Interviewer: What is the target, and where does the binder sit?

Designer: It is bacterial small ribosomal subunit protein bS20. The site is a mostly helical stretch rich in charged residues, which a 92-residue minibinder meets with its first and third helices. The structures and binding effects here are model predictions, so experiments might show otherwise.

Interviewer: The target sequence is: MTQVPEVIEIPNIRSAEKRMRQNEKRWRLNRTRKIALKSVIRQIRLHLASQDKESARSLLPELAQAADKAARHHTIHKNKASRIKSRWTKKVESL

The starting binder is: DDVERAIGIFRRYQRDARELKEEVKEVKDPELKRRLSRIIDILLQQLKELIQLLRENRNAPNRDEIIMEALEKASEIFEKLKAVDDILLSQD

Folding the sequences together gives this model.
């Protein structure tokens, strides 16, 4: 392979790869947090469908923790986290 | 090498796209499901074309320019995959 100054511009290719890898890592972490939050919501929904208010209520702290973690890491906006917690608390308590 | 690393990135993006396509199957709105599935198929084909482009140009004198262009296009494709994921998450 011929050594030329343009080939030595390794920072352009390597810099792009680094940024893309960081973007992938952030996205996969955010996705993991989103999936964890949706999983708790699904569990609450299943308990409500089976009329099990107490099991659903016992998951509300876990829901709050997952929503707040996602907000702390900017995976969701803090206003959305508050709305999720409020809406599901109301659904559980109205059973 | 630089070509193989770039192809590795594109293959990871294809795996992410296929995983998202499986989640699209759970979308209740048939029109949205069809549109998202079509978008993902287009993105998968674009990634396949980028892989082919790099393989065909592995020994080209302007190889590094082709790699940079392919990386930029793949980055745009990944942003579109993230947008699809955001839509999927908004379904709840």

Each design alters the running best, and substitutions are kept only if they improve it. Do L20Y in helix 1 and A74Q in helix 3 make the binder stick better? L20 grazes target W27 and R31, and A74 grazes target M20.

Designer: No, predicted binding is far worse. Y20 rests against W27 and R31, hydrogen-bonding to the latter, and Q74 meets M20. The added bulk may disturb neighbouring contacts, but neither substitution can be blamed alone.

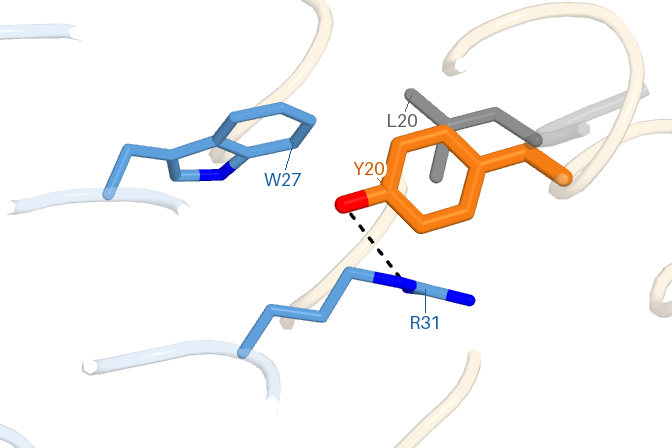
L20Y beside target W27 and R31, with the old side chain gray, the new one orange and target residues blue. The close-ups each come from a single predicted structure, whose polar contacts are dashed; the description keeps to bonds found in a majority of the models.

Interviewer: Good or bad for binding: D85S in helix 3? D85 hydrogen-bonds to target W27 and forms a salt bridge with R31.

Designer: Good, by prediction, and this becomes the running best. Serine still touches W27 and hydrogen-bonds to R31. A small, neutral polar group may fit between them better than a carboxylate, which is costly to shield from water.

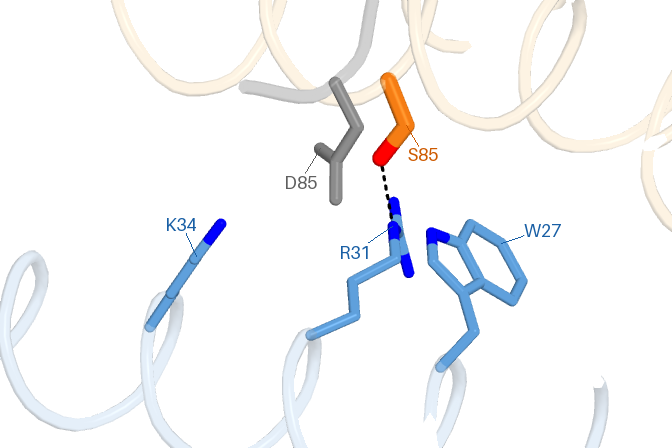
D85S beside target W27, R31 and K34.

Interviewer: What's the likely effect of I9R in helix 1, where isoleucine touches target E17?

Designer: Likely no real change. R9 reaches target M20 and pairs with E24, but sits near positive R21. Binder R12 loses its own bridge to E24, so the effects may cancel.

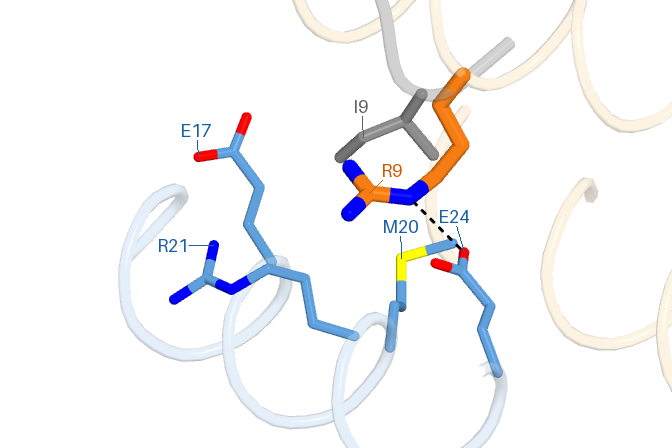
I9R beside target E17, M20, R21 and E24.

Interviewer: Do I9V and L71M strengthen binding? I9 touches target E17, while L71, in helix 3, touches target M20.

Designer: No, predicted binding stays roughly where it was. Both new residues contact E17 and M20, and M71 also reaches target A16. More contacts need not mean a better fit.

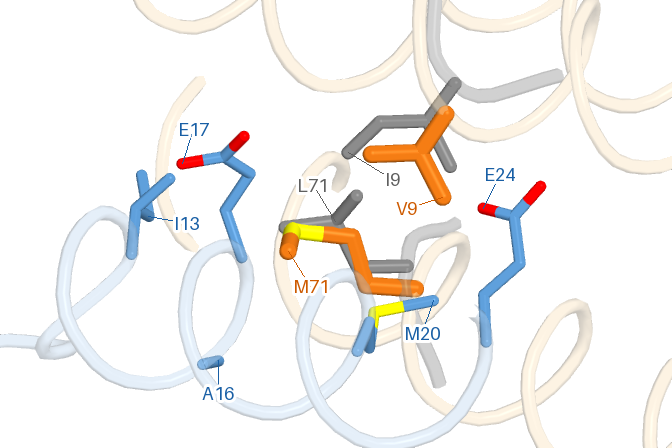
L71M and I9V beside target I13, A16, E17, M20 and E24.

Interviewer: Good or bad: L71K, replacing that same leucine against target M20?

Designer: Neither, in the model. Lysine keeps that contact and hydrogen-bonds to the backbone of target I13. Its hydrocarbon stem probably stands in for leucine.

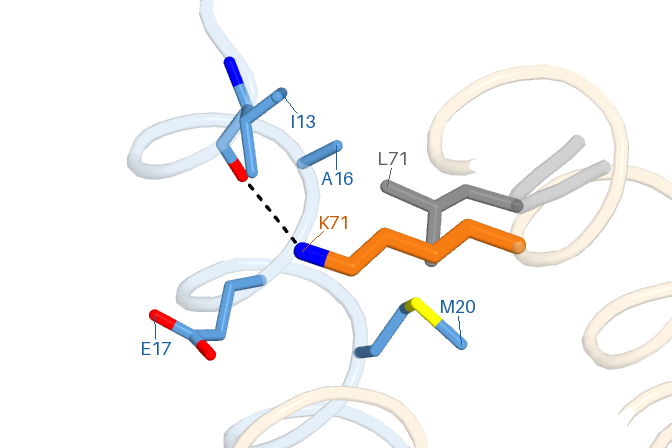
L71K beside target I13, A16, E17 and M20.

Interviewer: What should we expect from D64E? This helix 3 aspartate lies against target P11 and I13.

Designer: Little predicted change. Glutamate keeps the charge and touches only I13, suggesting the P11 contact is dispensable.

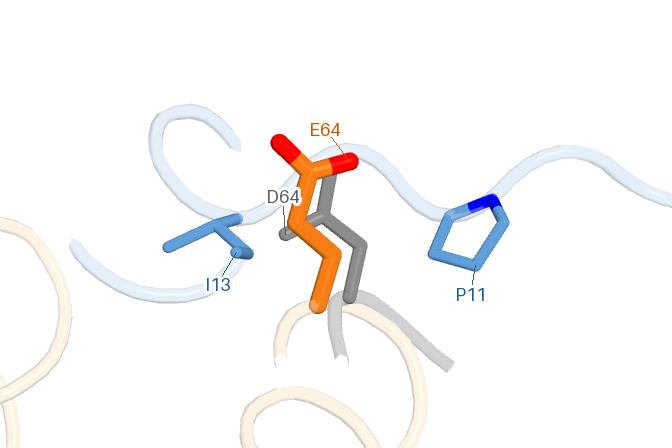
D64E beside target P11 and I13.

Interviewer: In helix 1, D2 touches target I13, and I9 touches target E17. Do D2N and I9S help?

Designer: No, computed binding holds level. N2 still meets I13, while S9 has no lasting contact, so position 9 seems to contribute little.

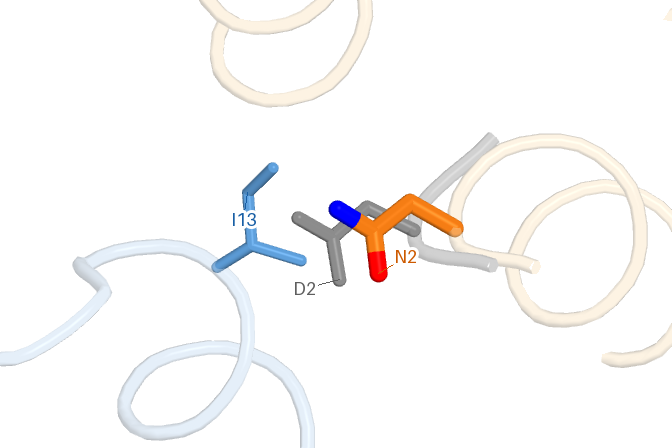
D2N beside target I13.

Interviewer: Good or bad: M68Y with L89I, both in helix 3? M68 touches target P11, N12, I13 and A16. L89 touches target K34 and makes a backbone hydrogen bond with K38.

Designer: Neither, as modelled. Y68 loses I13 but keeps the others, and I89 adds target I35. Both positions seem to accept another largely nonpolar side chain.

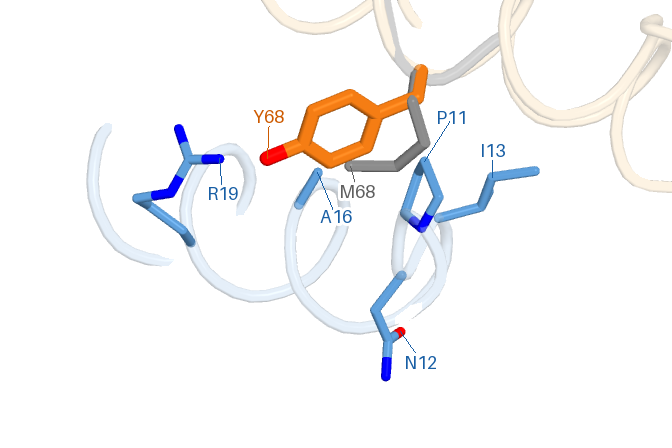
M68Y beside target P11, N12, I13, A16 and R19.

Interviewer: What's the likely effect of D2E with D16N, in helix 1? D2 touches target I13, and D16 forms a salt bridge with target R28.

Designer: A predicted gain, so both join D85S in the running best. E2 only skims the target, while N16 hydrogen-bonds to target E24 and R28 and leans on W27. An amide both donates and accepts hydrogen bonds, which may suit these oppositely charged neighbours, though neither substitution is tested alone.

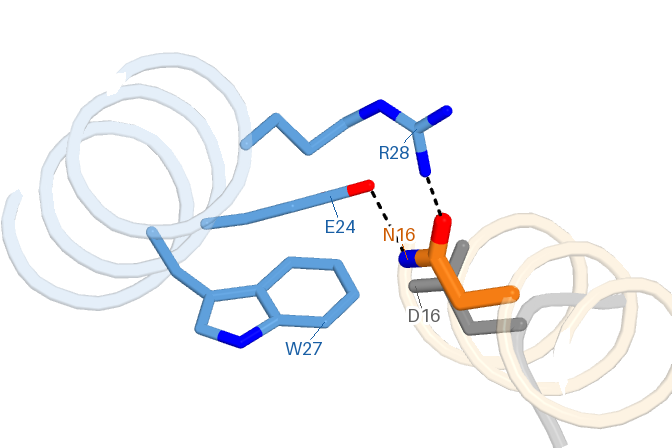
D16N beside target E24, W27 and R28.

Interviewer: Does S85M make the binder stick better? The serine touches target W27 and hydrogen-bonds to R31.

Designer: No, predicted binding is worse. Methionine lies against target W27, R31 and I35, but that hydrogen bond goes, as does one from binder Q91 to target K38. Extra packing apparently cannot replace a small polar group.

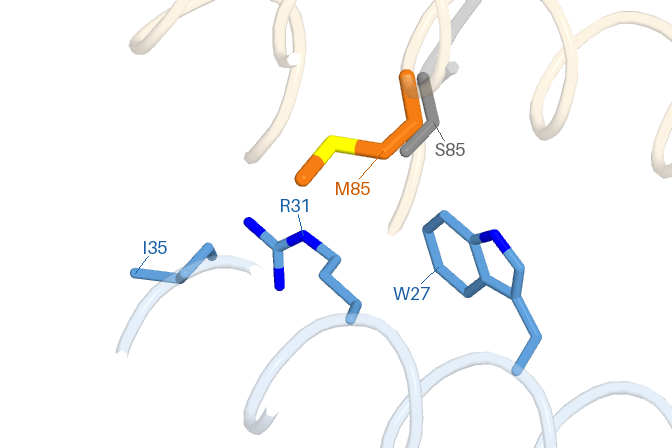
S85M beside target W27, R31 and I35.

Interviewer: Good or bad: E23Y with S85W? E23, in helix 1, forms a salt bridge with target R31, the serine's hydrogen-bond partner.

Designer: Bad, the model says. Y23 merely brushes target I35, and W85 rests on W27 and R31. Losing both polar links to R31 may be the cost, though their shares are unclear.

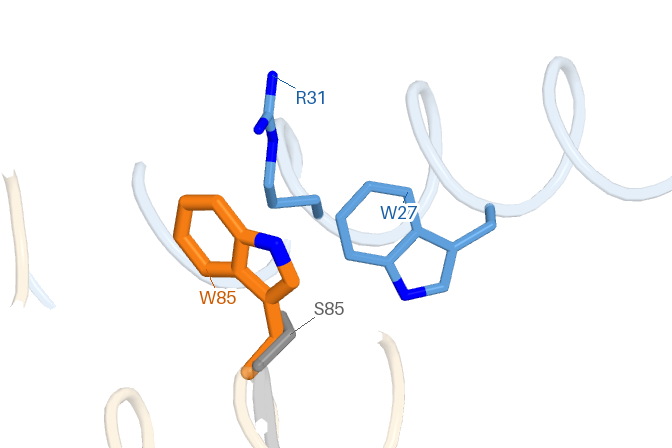
S85W beside target W27 and R31.

Interviewer: What is L88I likely to do? This helix 3 leucine hardly reaches target K38.

Designer: No real change is expected. Isoleucine is just as peripheral, which probably explains it.

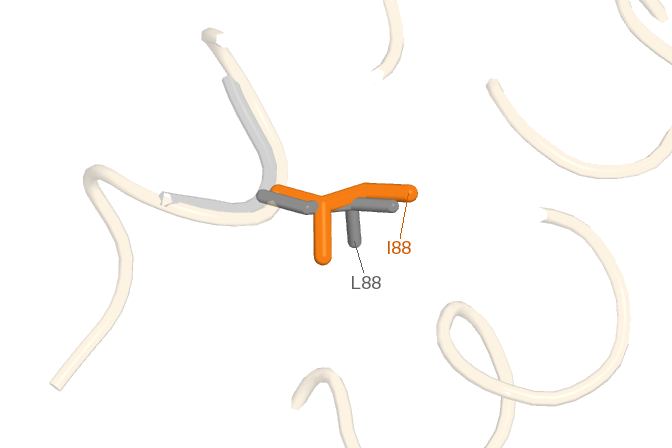
L88I, with no target residue near enough to draw.

Interviewer: Do F78W and L89S improve binding? F78, in helix 3, sits against target N23, E24 and W27, and L89 contacts target K34 and K38.

Designer: No, modelled binding weakens. W78 loses N23, as do binder E79 and K82, and S89 scarcely reaches either lysine. The larger ring, the lost leucine packing or both could be responsible.

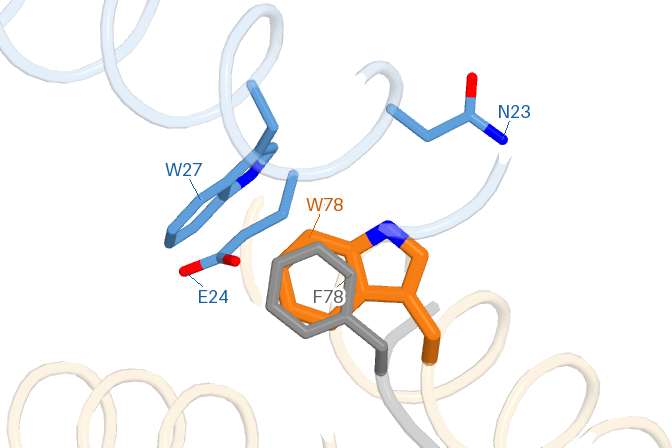
F78W beside target N23, E24 and W27.

Interviewer: Good or bad: D92E, at the binder's tail, where aspartate grazes target R45?

Designer: Neither, by prediction. Glutamate forms a salt bridge with R45, but a pair at a presumably mobile chain end may be worth little.

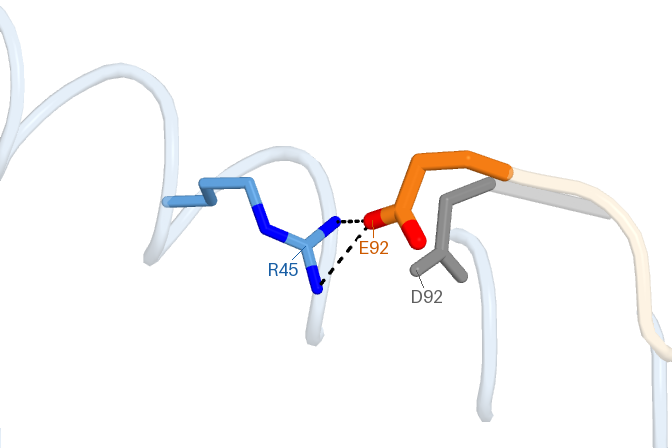
D92E beside target R45.

Interviewer: What's the likely effect of E79L? This helix 3 glutamate hydrogen-bonds to target N23.

Designer: Essentially none is predicted. Leucine makes no stable contact, and binder F78 and K82 also lose N23, suggesting those links are not essential.

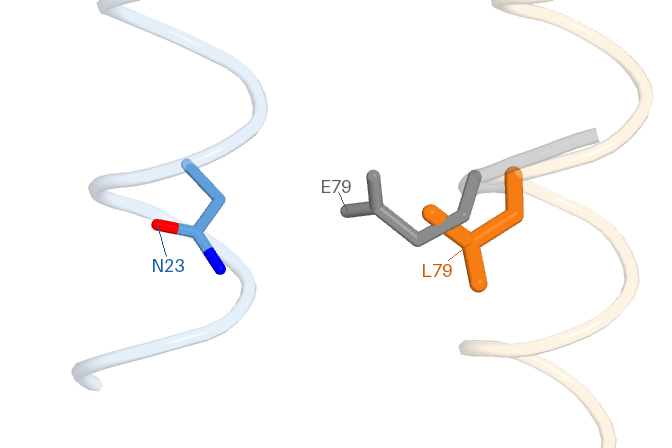
E79L beside target N23.

Interviewer: Do I9L and D86E tighten binding? I9 touches target E17, and D86, in helix 3, just reaches target K34.

Designer: No, predicted binding stays about the same. L9 shifts to target M20, and E86 forms a salt bridge with K34, perhaps too exposed to matter.

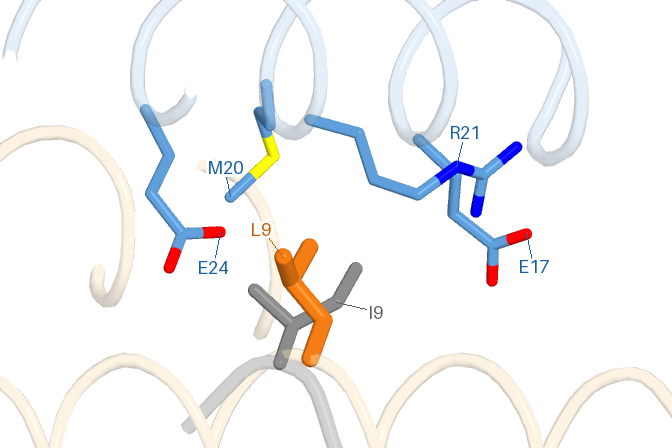
I9L beside target E17, M20, R21 and E24.

Interviewer: Good or bad: E2P, where glutamate skims target I13 and E17?

Designer: Neither, as computed. Proline only brushes E17, and is probably tolerated because it sits at the start of the helix.

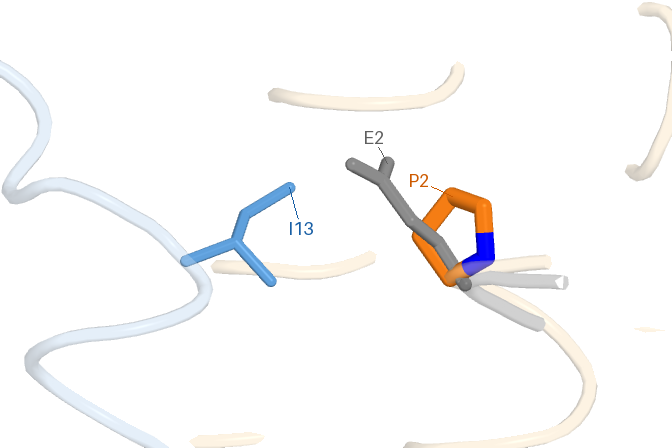
E2P beside target I13.

Interviewer: What should M68E do? The methionine now touches target I13 and A16.

Designer: No real change is predicted. Glutamate keeps I13, loses A16 and approaches negatively charged target E9. The contacts don't explain why this is tolerated.

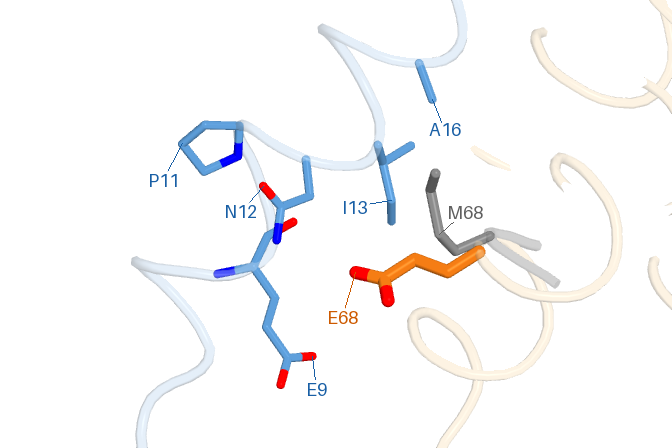
M68E beside target E9, P11, N12, I13 and A16.

Interviewer: Does F78Y make the binder stick better? The phenylalanine lies against target N23, E24 and W27.

Designer: No, predicted binding worsens. Tyrosine keeps E24 and W27 but loses N23, and binder N16 slips off W27. Since E79L loses N23 without penalty, the likelier cause is poor accommodation of the hydroxyl. Limited room would also fit the design containing F78W.

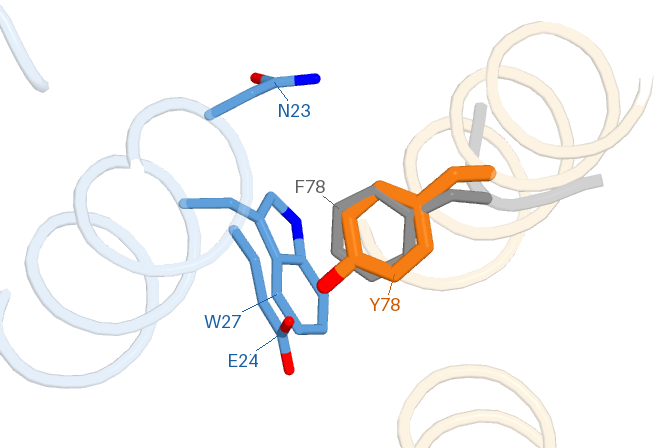
F78Y beside target N23, E24 and W27.

Interviewer: Which design is best overall?

Designer: The one carrying D2E, D16N and D85S, which has a confidently modelled interface and is predicted to bind better than the start: DEVERAIGIFRRYQRNARELKEEVKEVKDPELKRRLSRIIDILLQQLKELIQLLRENRNAPNRDEIIMEALEKASEIFEKLKAVSDILLSQD

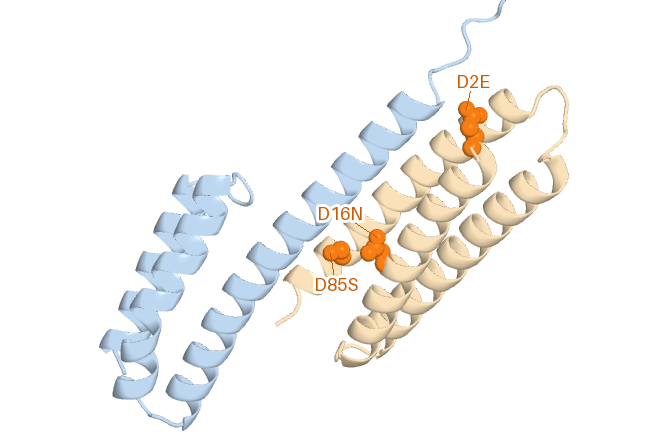
The final complex, with the target pale blue, the binder pale orange and the substituted side chains as orange spheres.

Interviewer: So what does this target want from a binder?

Designer: The predictions favor a close fit around target E24, W27, R28 and R31. On the binder, that means a small polar serine at 85, phenylalanine at 78 and probably a neutral amide at 16. Paired substitutions also suggest keeping glutamate at 23 for target R31, and leucine or isoleucine at 89 for target K34.

Binder Y13 and L71 cover target M20, with position 71 accepting other long side chains. Positions 2, 9 and 68 tolerate variety, and extra salt bridges at the edge bring no predicted gain. The predictions argue against bulk at 85, a bigger ring at 78, and enlarging 20 and 74 together.